Side-chain swaps in a minibinder against ribosomal protein uS4

The target was bacterial small ribosomal subunit protein uS4.

Target sequence: MQLREKQKLKRMYGVLEKQFRKYFAEAERRRGNTGETLIQLLESRLDNVVYRMGFGSTRAEARQLVNHRAIELNGHTADIASMLVKAGDVISIREKAKAQLRIRESLDLATGQGLPQWVEVDTNKLAGTFKQAPDRADVARDVNESMVVELYSR

Starting binder sequence: MEFEFETAEQAKEFIADLRLRTIDNGGMGYIPSGKLPDASPEEIVQYIYNNLSDEEKAEFERVFEEFMAEQ

All structures and binding changes described here were predicted by computation, not observed in experiments.

1. Carrying E13D, D17E, G26M and D38E, the binder was predicted to bind about as well as its parent, the starting design. The longer Glu17 in helix 1 formed a salt bridge with target Lys22, while the other swaps gave up only marginal contacts. The binder also shifted, settling its Tyr30 against target Ile80 and Met83 but bringing its Arg21 near the like-charged target Arg29. Gains and losses may have cancelled, and the parent was kept.

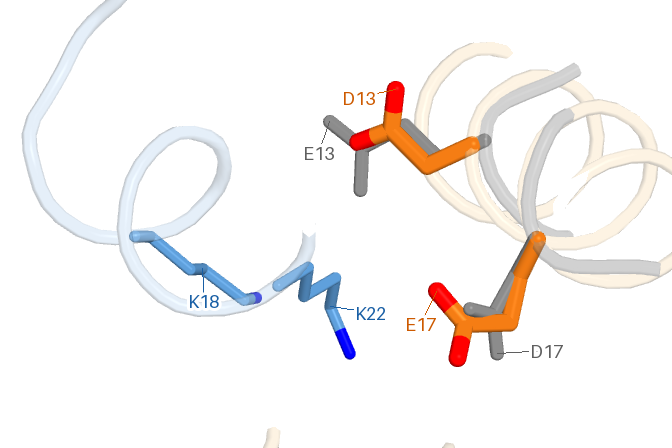
E13D and D17E near target Lys18 and Lys22, with old side chains in gray, new ones in orange and target residues in blue. Here and below, any dashes link polar atoms that lie close in one sampled model; the description keeps to bonds found in a majority of the models.

2. The R19H, I23P mutant was set against the parent, and its predicted binding was superior. In helix 1, His19 still lay against target Met83 and Leu84, although it gave up the arginine's contact with Lys86, hydrogen bond to the Leu84 backbone and salt bridge with Asp89. In the following loop, Pro23 rested on target Arg30, whereas isoleucine had touched Leu84 and Lys86. As the binder shifted, its Asp17 paired with target Lys22, its Gly26 backbone bonded to Lys86 and its Tyr30 met Leu73. The new seating may have outweighed the lost bonds, though neither swap could be credited alone. This mutant became the parent.

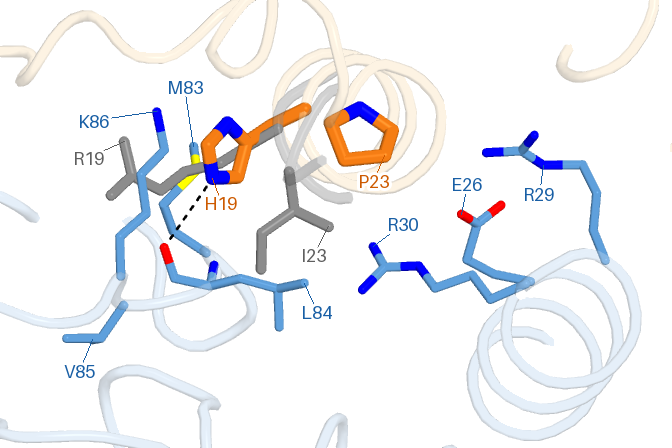
R19H and I23P with target Arg30, Met83, Leu84 and Lys86.

3. The mutant with E2K, Y30N, S33T and K35Y was classed as strongly affinity-enhancing in the prediction. Thr33 traded serine's hydrogen bond to the target Thr77 backbone for one to Asp79, and nestled against Asp79 and Ile80. Tyr35 laid its ring on target His76, which lysine had only grazed, and binder Pro32 gained contact with target Leu73 and Ala78. Asn30 lost all of the tyrosine's contacts, and position 2 stayed clear of the target. A closer fit between the binder's loop and the target's probably accounted for the gain. All four swaps were carried forward in the new parent.

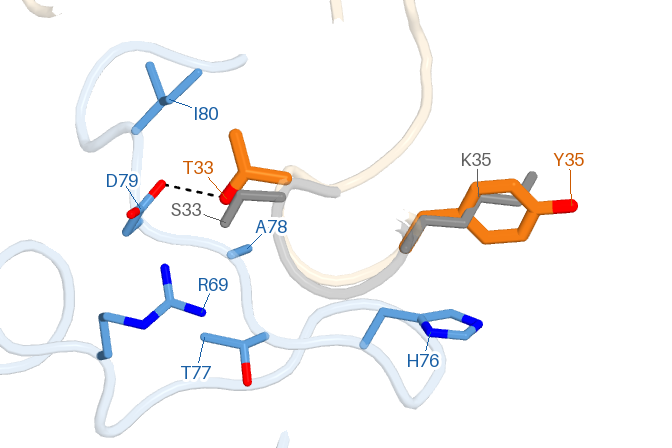
S33T and K35Y beside the target loop from His76 to Ile80.

4. With A16V and F67H, the binder was predicted to bind far more weakly than the parent. Val16 touched target Ser82 as alanine had, and position 67 in helix 3 still only brushed target Lys22. Binder His19 gained a hydrogen bond to the target Leu84 backbone, but the Lys12 salt bridge to target Asp79 disappeared, as did the packing of Ile15 on Ile80 and Asp17 on Lys22. The larger valine may have pushed helix 1 away, although F67H could also have contributed.

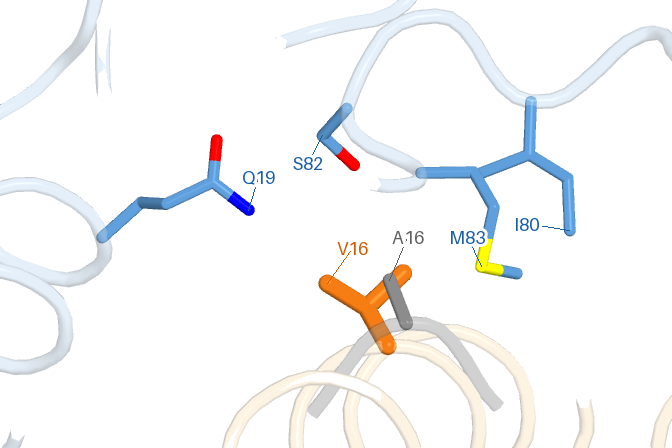
A16V with target Ile80, Ser82 and Met83.

5. When the L20S, E70R mutant was compared with the parent, its computed binding was far inferior, and it could not be placed reliably on the target. Leu20 in helix 1 had sat among target Lys22, Tyr23, Glu26 and Leu41, a space that small, polar serine would fill poorly. Glu70 in helix 3 had formed a salt bridge with target Lys22, which arginine would instead repel. Either change could have been responsible.

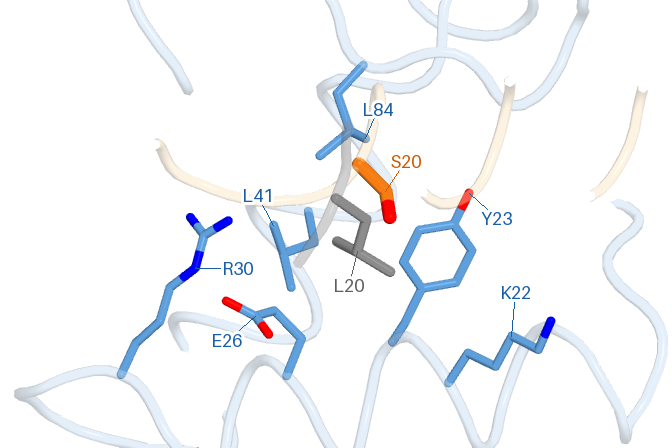
L20S, laid onto the parent's pose, with target Lys22, Tyr23, Glu26 and Leu41.

6. The N50D mutant was classed as affinity-neutral by prediction. Neither asparagine nor aspartate at this helix 2 position held any lasting contact with the target, so the added charge apparently had little to act on. The parent was retained.

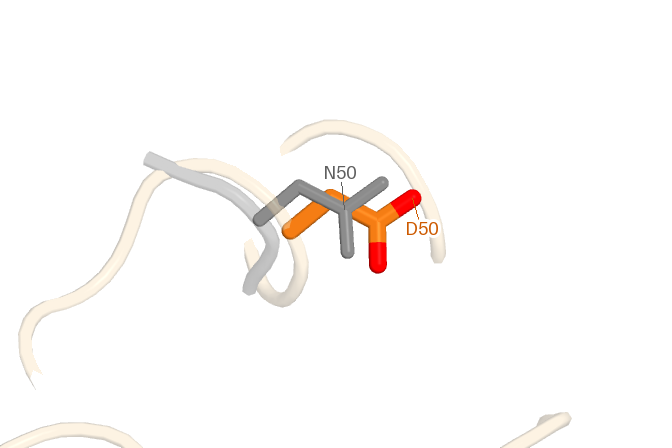
N50D, with no target residue close enough to be drawn.

7. Carrying E70D alone, the binder was expected to bind much more weakly than the parent. Aspartate kept the negative charge but was one methylene shorter, and the salt bridge to target Lys22 vanished. Binder Asp17 also lost its bridge to that lysine, while Pro23 left target Arg30 and Pro32 left target Leu73. The reach of glutamate thus seemed to help hold the whole binder in position.

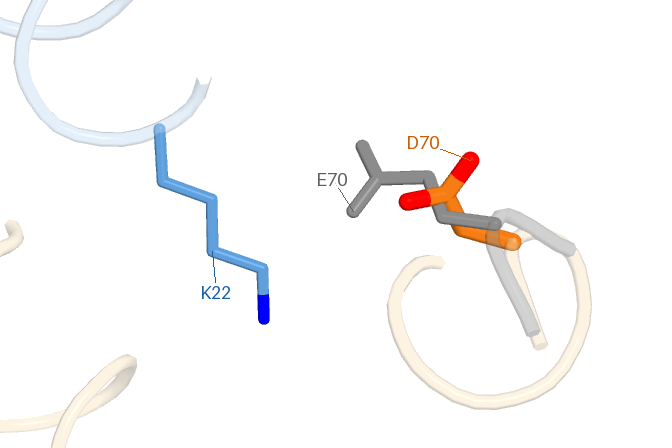
E70D and target Lys22.

8. Against the parent, the mutant bearing A16S, H19I, G29P and P32Y showed far inferior predicted binding. Ser16 added hydrogen bonds to target Ser82, but Ile19 kept Met83 without Leu84, and Pro29 lost glycine's faint touch on Met83. Tyr32 retained target Leu73 and His76 while exchanging Ala78 for Met83. Binder Asp17 also parted from target Lys22, and Thr33 lost its hydrogen bond to Asp79. The new bonds evidently did not offset the disruption, which could not be assigned to any one swap.

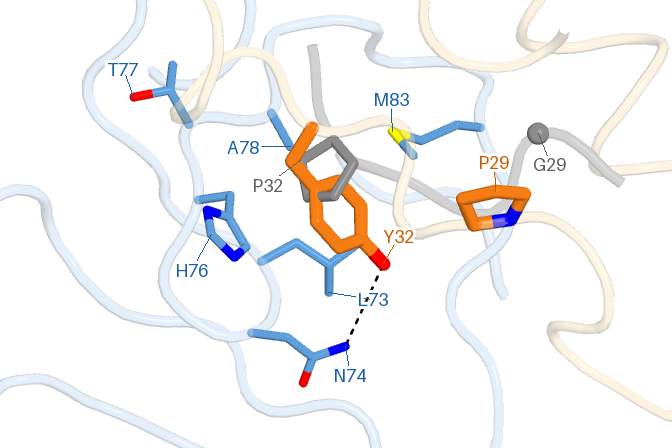
P32Y and G29P with target Leu73, His76, Ala78 and Met83.

9. The L20M, E70D pair was classed as affinity-reducing in the prediction. Met20 kept target Tyr23, Glu26 and the backbone hydrogen bond to Arg30, and reached Leu84, but let go of Lys22 and Leu41. Asp70 scarcely touched target Lys22, and binder Asp17 and Pro23 again lost their partners, although His19 and Thr33 gained hydrogen bonds to the target backbone. Since E70D alone had fared worse, the flexible, hydrophobic methionine was not clearly at fault and may even have softened the loss.

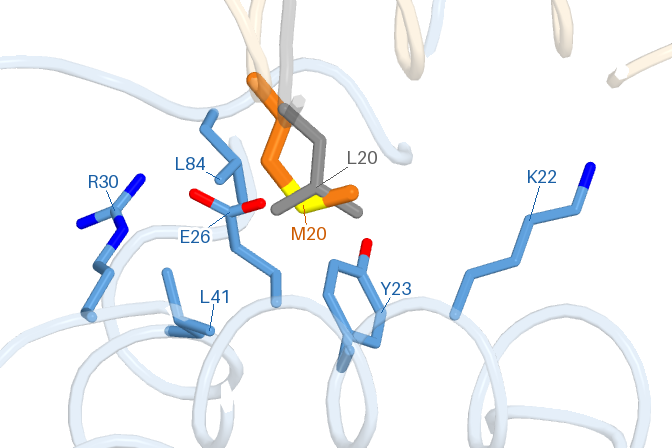
L20M with target Lys22, Tyr23, Glu26, Leu41 and Leu84.

10. With L20I and G34T, the binder was expected to be much weaker than the parent, and no dependable bound arrangement emerged. Isoleucine branches closer to the backbone than leucine and might have fitted poorly beside target Tyr23 and Leu41. In the binder's loop, Gly34 had made a backbone-to-backbone hydrogen bond with target Thr77, possibly in a conformation that threonine would resist. The two effects could not be separated.

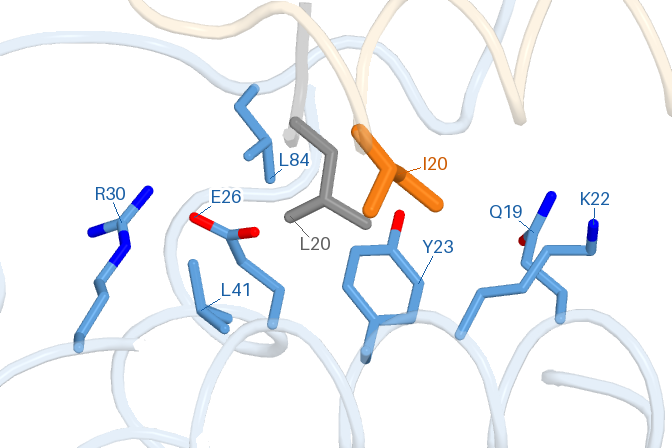
L20I with target Lys22, Tyr23, Glu26 and Leu41.

11. The L20H, R21D mutant was weighed against the parent, and its modelled binding was far inferior, with its position on the target left uncertain. In helix 1, Arg21 had lain near the like-charged target Lys22, so aspartate might in principle have relieved a repulsion. Histidine, however, put a polar ring where leucine had packed against target Tyr23 and Leu41. That was the likelier cause, though neither swap was tried alone.

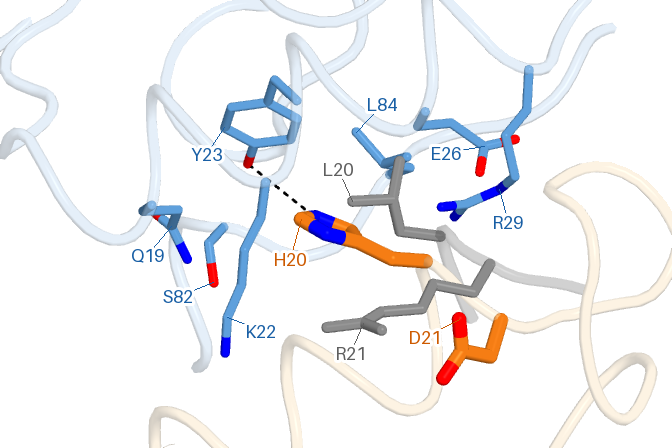
L20H and R21D with target Lys22, Tyr23, Glu26 and Arg29.

12. The H19Y, Y35Q mutant fell in the strongly affinity-reducing class by prediction. Tyr19 kept target Met83 and Leu84 and added packing and a hydrogen bond with Lys86. Gln35, however, only skimmed target His76, and binder Pro32 came away from Leu73 and Ala78. Loss of the aromatic ring at position 35 may have loosened the loop, though the bulkier Tyr19 could also have displaced it.

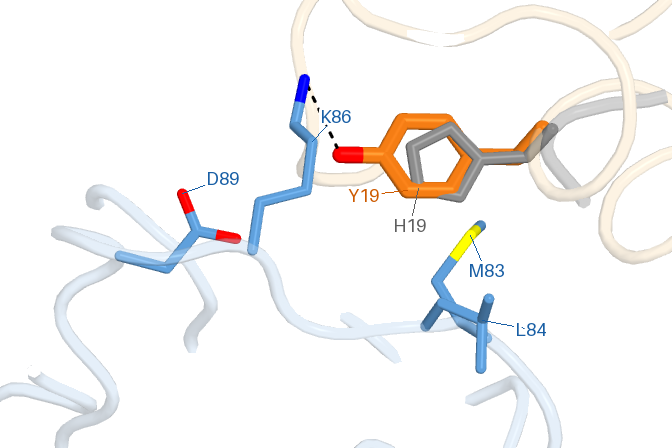
H19Y with target Met83, Leu84 and Lys86.

13. Carrying H19Y, P23Y, P32Y and E70Y, the binder was predicted to be far weaker than the parent. Binder Tyr19 extended to target Lys86, and binder Tyr23 to Leu84 and Lys86. Yet Tyr32 touched only target Met83, abandoning Leu73, His76 and Ala78. Uncharged Tyr70 merely brushed target Lys18, and neither it nor binder Asp17 bridged to Lys22. Added aromatic surface apparently could not replace the loop's fit and the charge pairing.

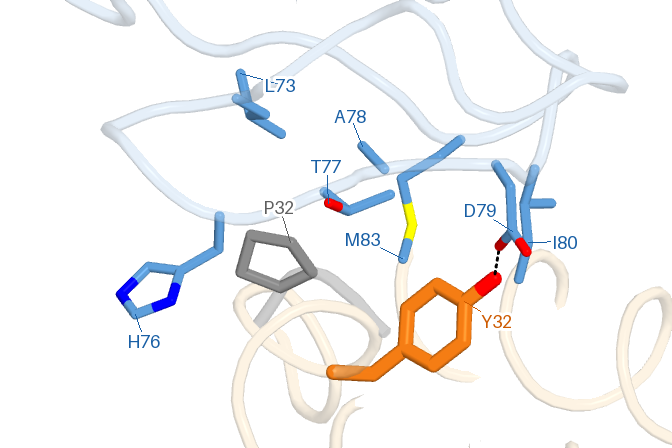
P32Y with target Leu73, His76, Ala78 and Met83.

14. Set beside the parent, the E13K, E70M mutant had far inferior computed binding and could not be positioned with confidence. Methionine had no charge with which to pair with target Lys22, in keeping with the losses that accompanied every other swap at position 70. In helix 1, Lys13 also put a positive charge where glutamate had lightly touched target Lys18, perhaps adding repulsion.

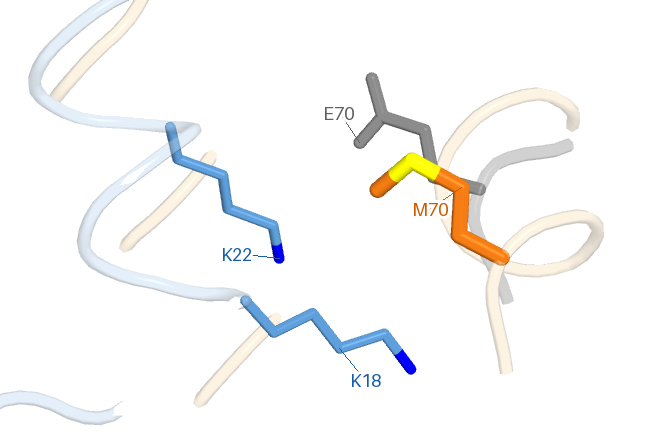
E70M with target Lys18 and Lys22.

15. The K12N mutant was classed as strongly affinity-reducing in the prediction, and no reliable complex was obtained. Lys12 in helix 1 had formed a salt bridge with target Asp79 while lying against Ile80. Short, neutral asparagine offered neither the charge nor the long aliphatic stem. Because the swap stood alone, it marked this lysine as a likely anchor.

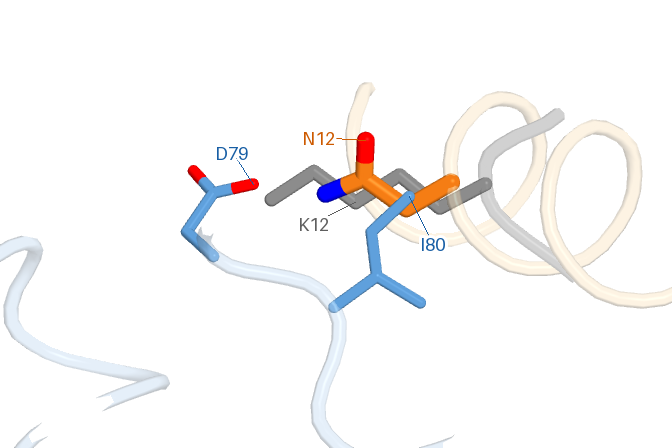
K12N with target Asp79 and Ile80.

16. With E59I, the binder was predicted to bind more strongly than the parent. Neither glutamate nor isoleucine at this helix 3 position stayed in touch with the target, so the contacts did not explain the gain. The swap was kept.

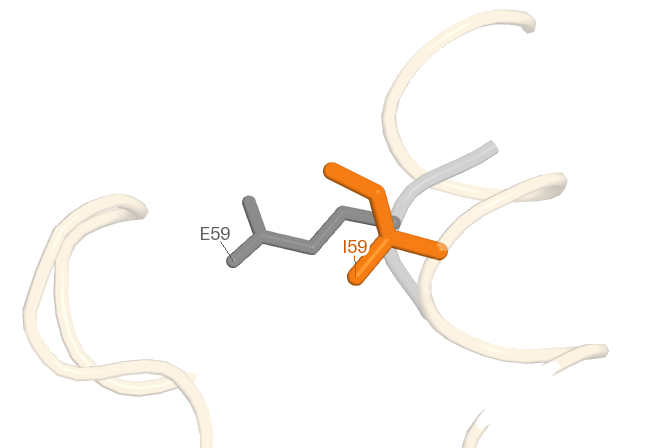
E59I, with no target residue near enough to be shown.

Mutant 16 was the best design overall and was predicted to bind far better than the starting design, in a confidently modelled complex. It carried E2K, R19H, I23P, Y30N, S33T, K35Y and E59I.

Final binder sequence: MKFEFETAEQAKEFIADLHLRTPDNGGMGNIPTGYLPDASPEEIVQYIYNNLSDEEKAIFERVFEEFMAEQ

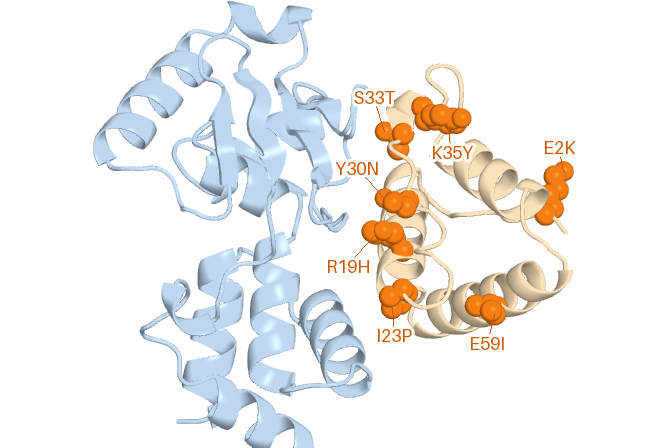
The final complex, with the target in pale blue, the binder in pale orange and side chains that differ from the start as orange spheres.

The predictions favored a binder with a long, positive side chain at position 12 for target Asp79 and Ile80, and a full-length glutamate at position 70 for target Lys22, supported by Asp17. Single swaps gave the clearest evidence for Lys12 and Glu70. Combined swaps pointed to a hydrophobic residue at position 20, leucine or possibly methionine, beside target Tyr23. They also favored small Ala16 against target Ser82, His19 against Met83 and Leu84, and Pro23 against Arg30. In the binder's loop, Pro32, Thr33, Gly34 and aromatic Tyr35 suited target Leu73 and the stretch from His76 to Ile80.

The predictions disfavored shortening or neutralizing the charged anchors. Less certainly, they disfavored polar or β-branched residues at position 20 and added bulk at positions 16, 32 and 34. Extra hydrogen bonds or aromatic contacts brought no predicted net gain when the salt bridges or loop packing were lost along the way.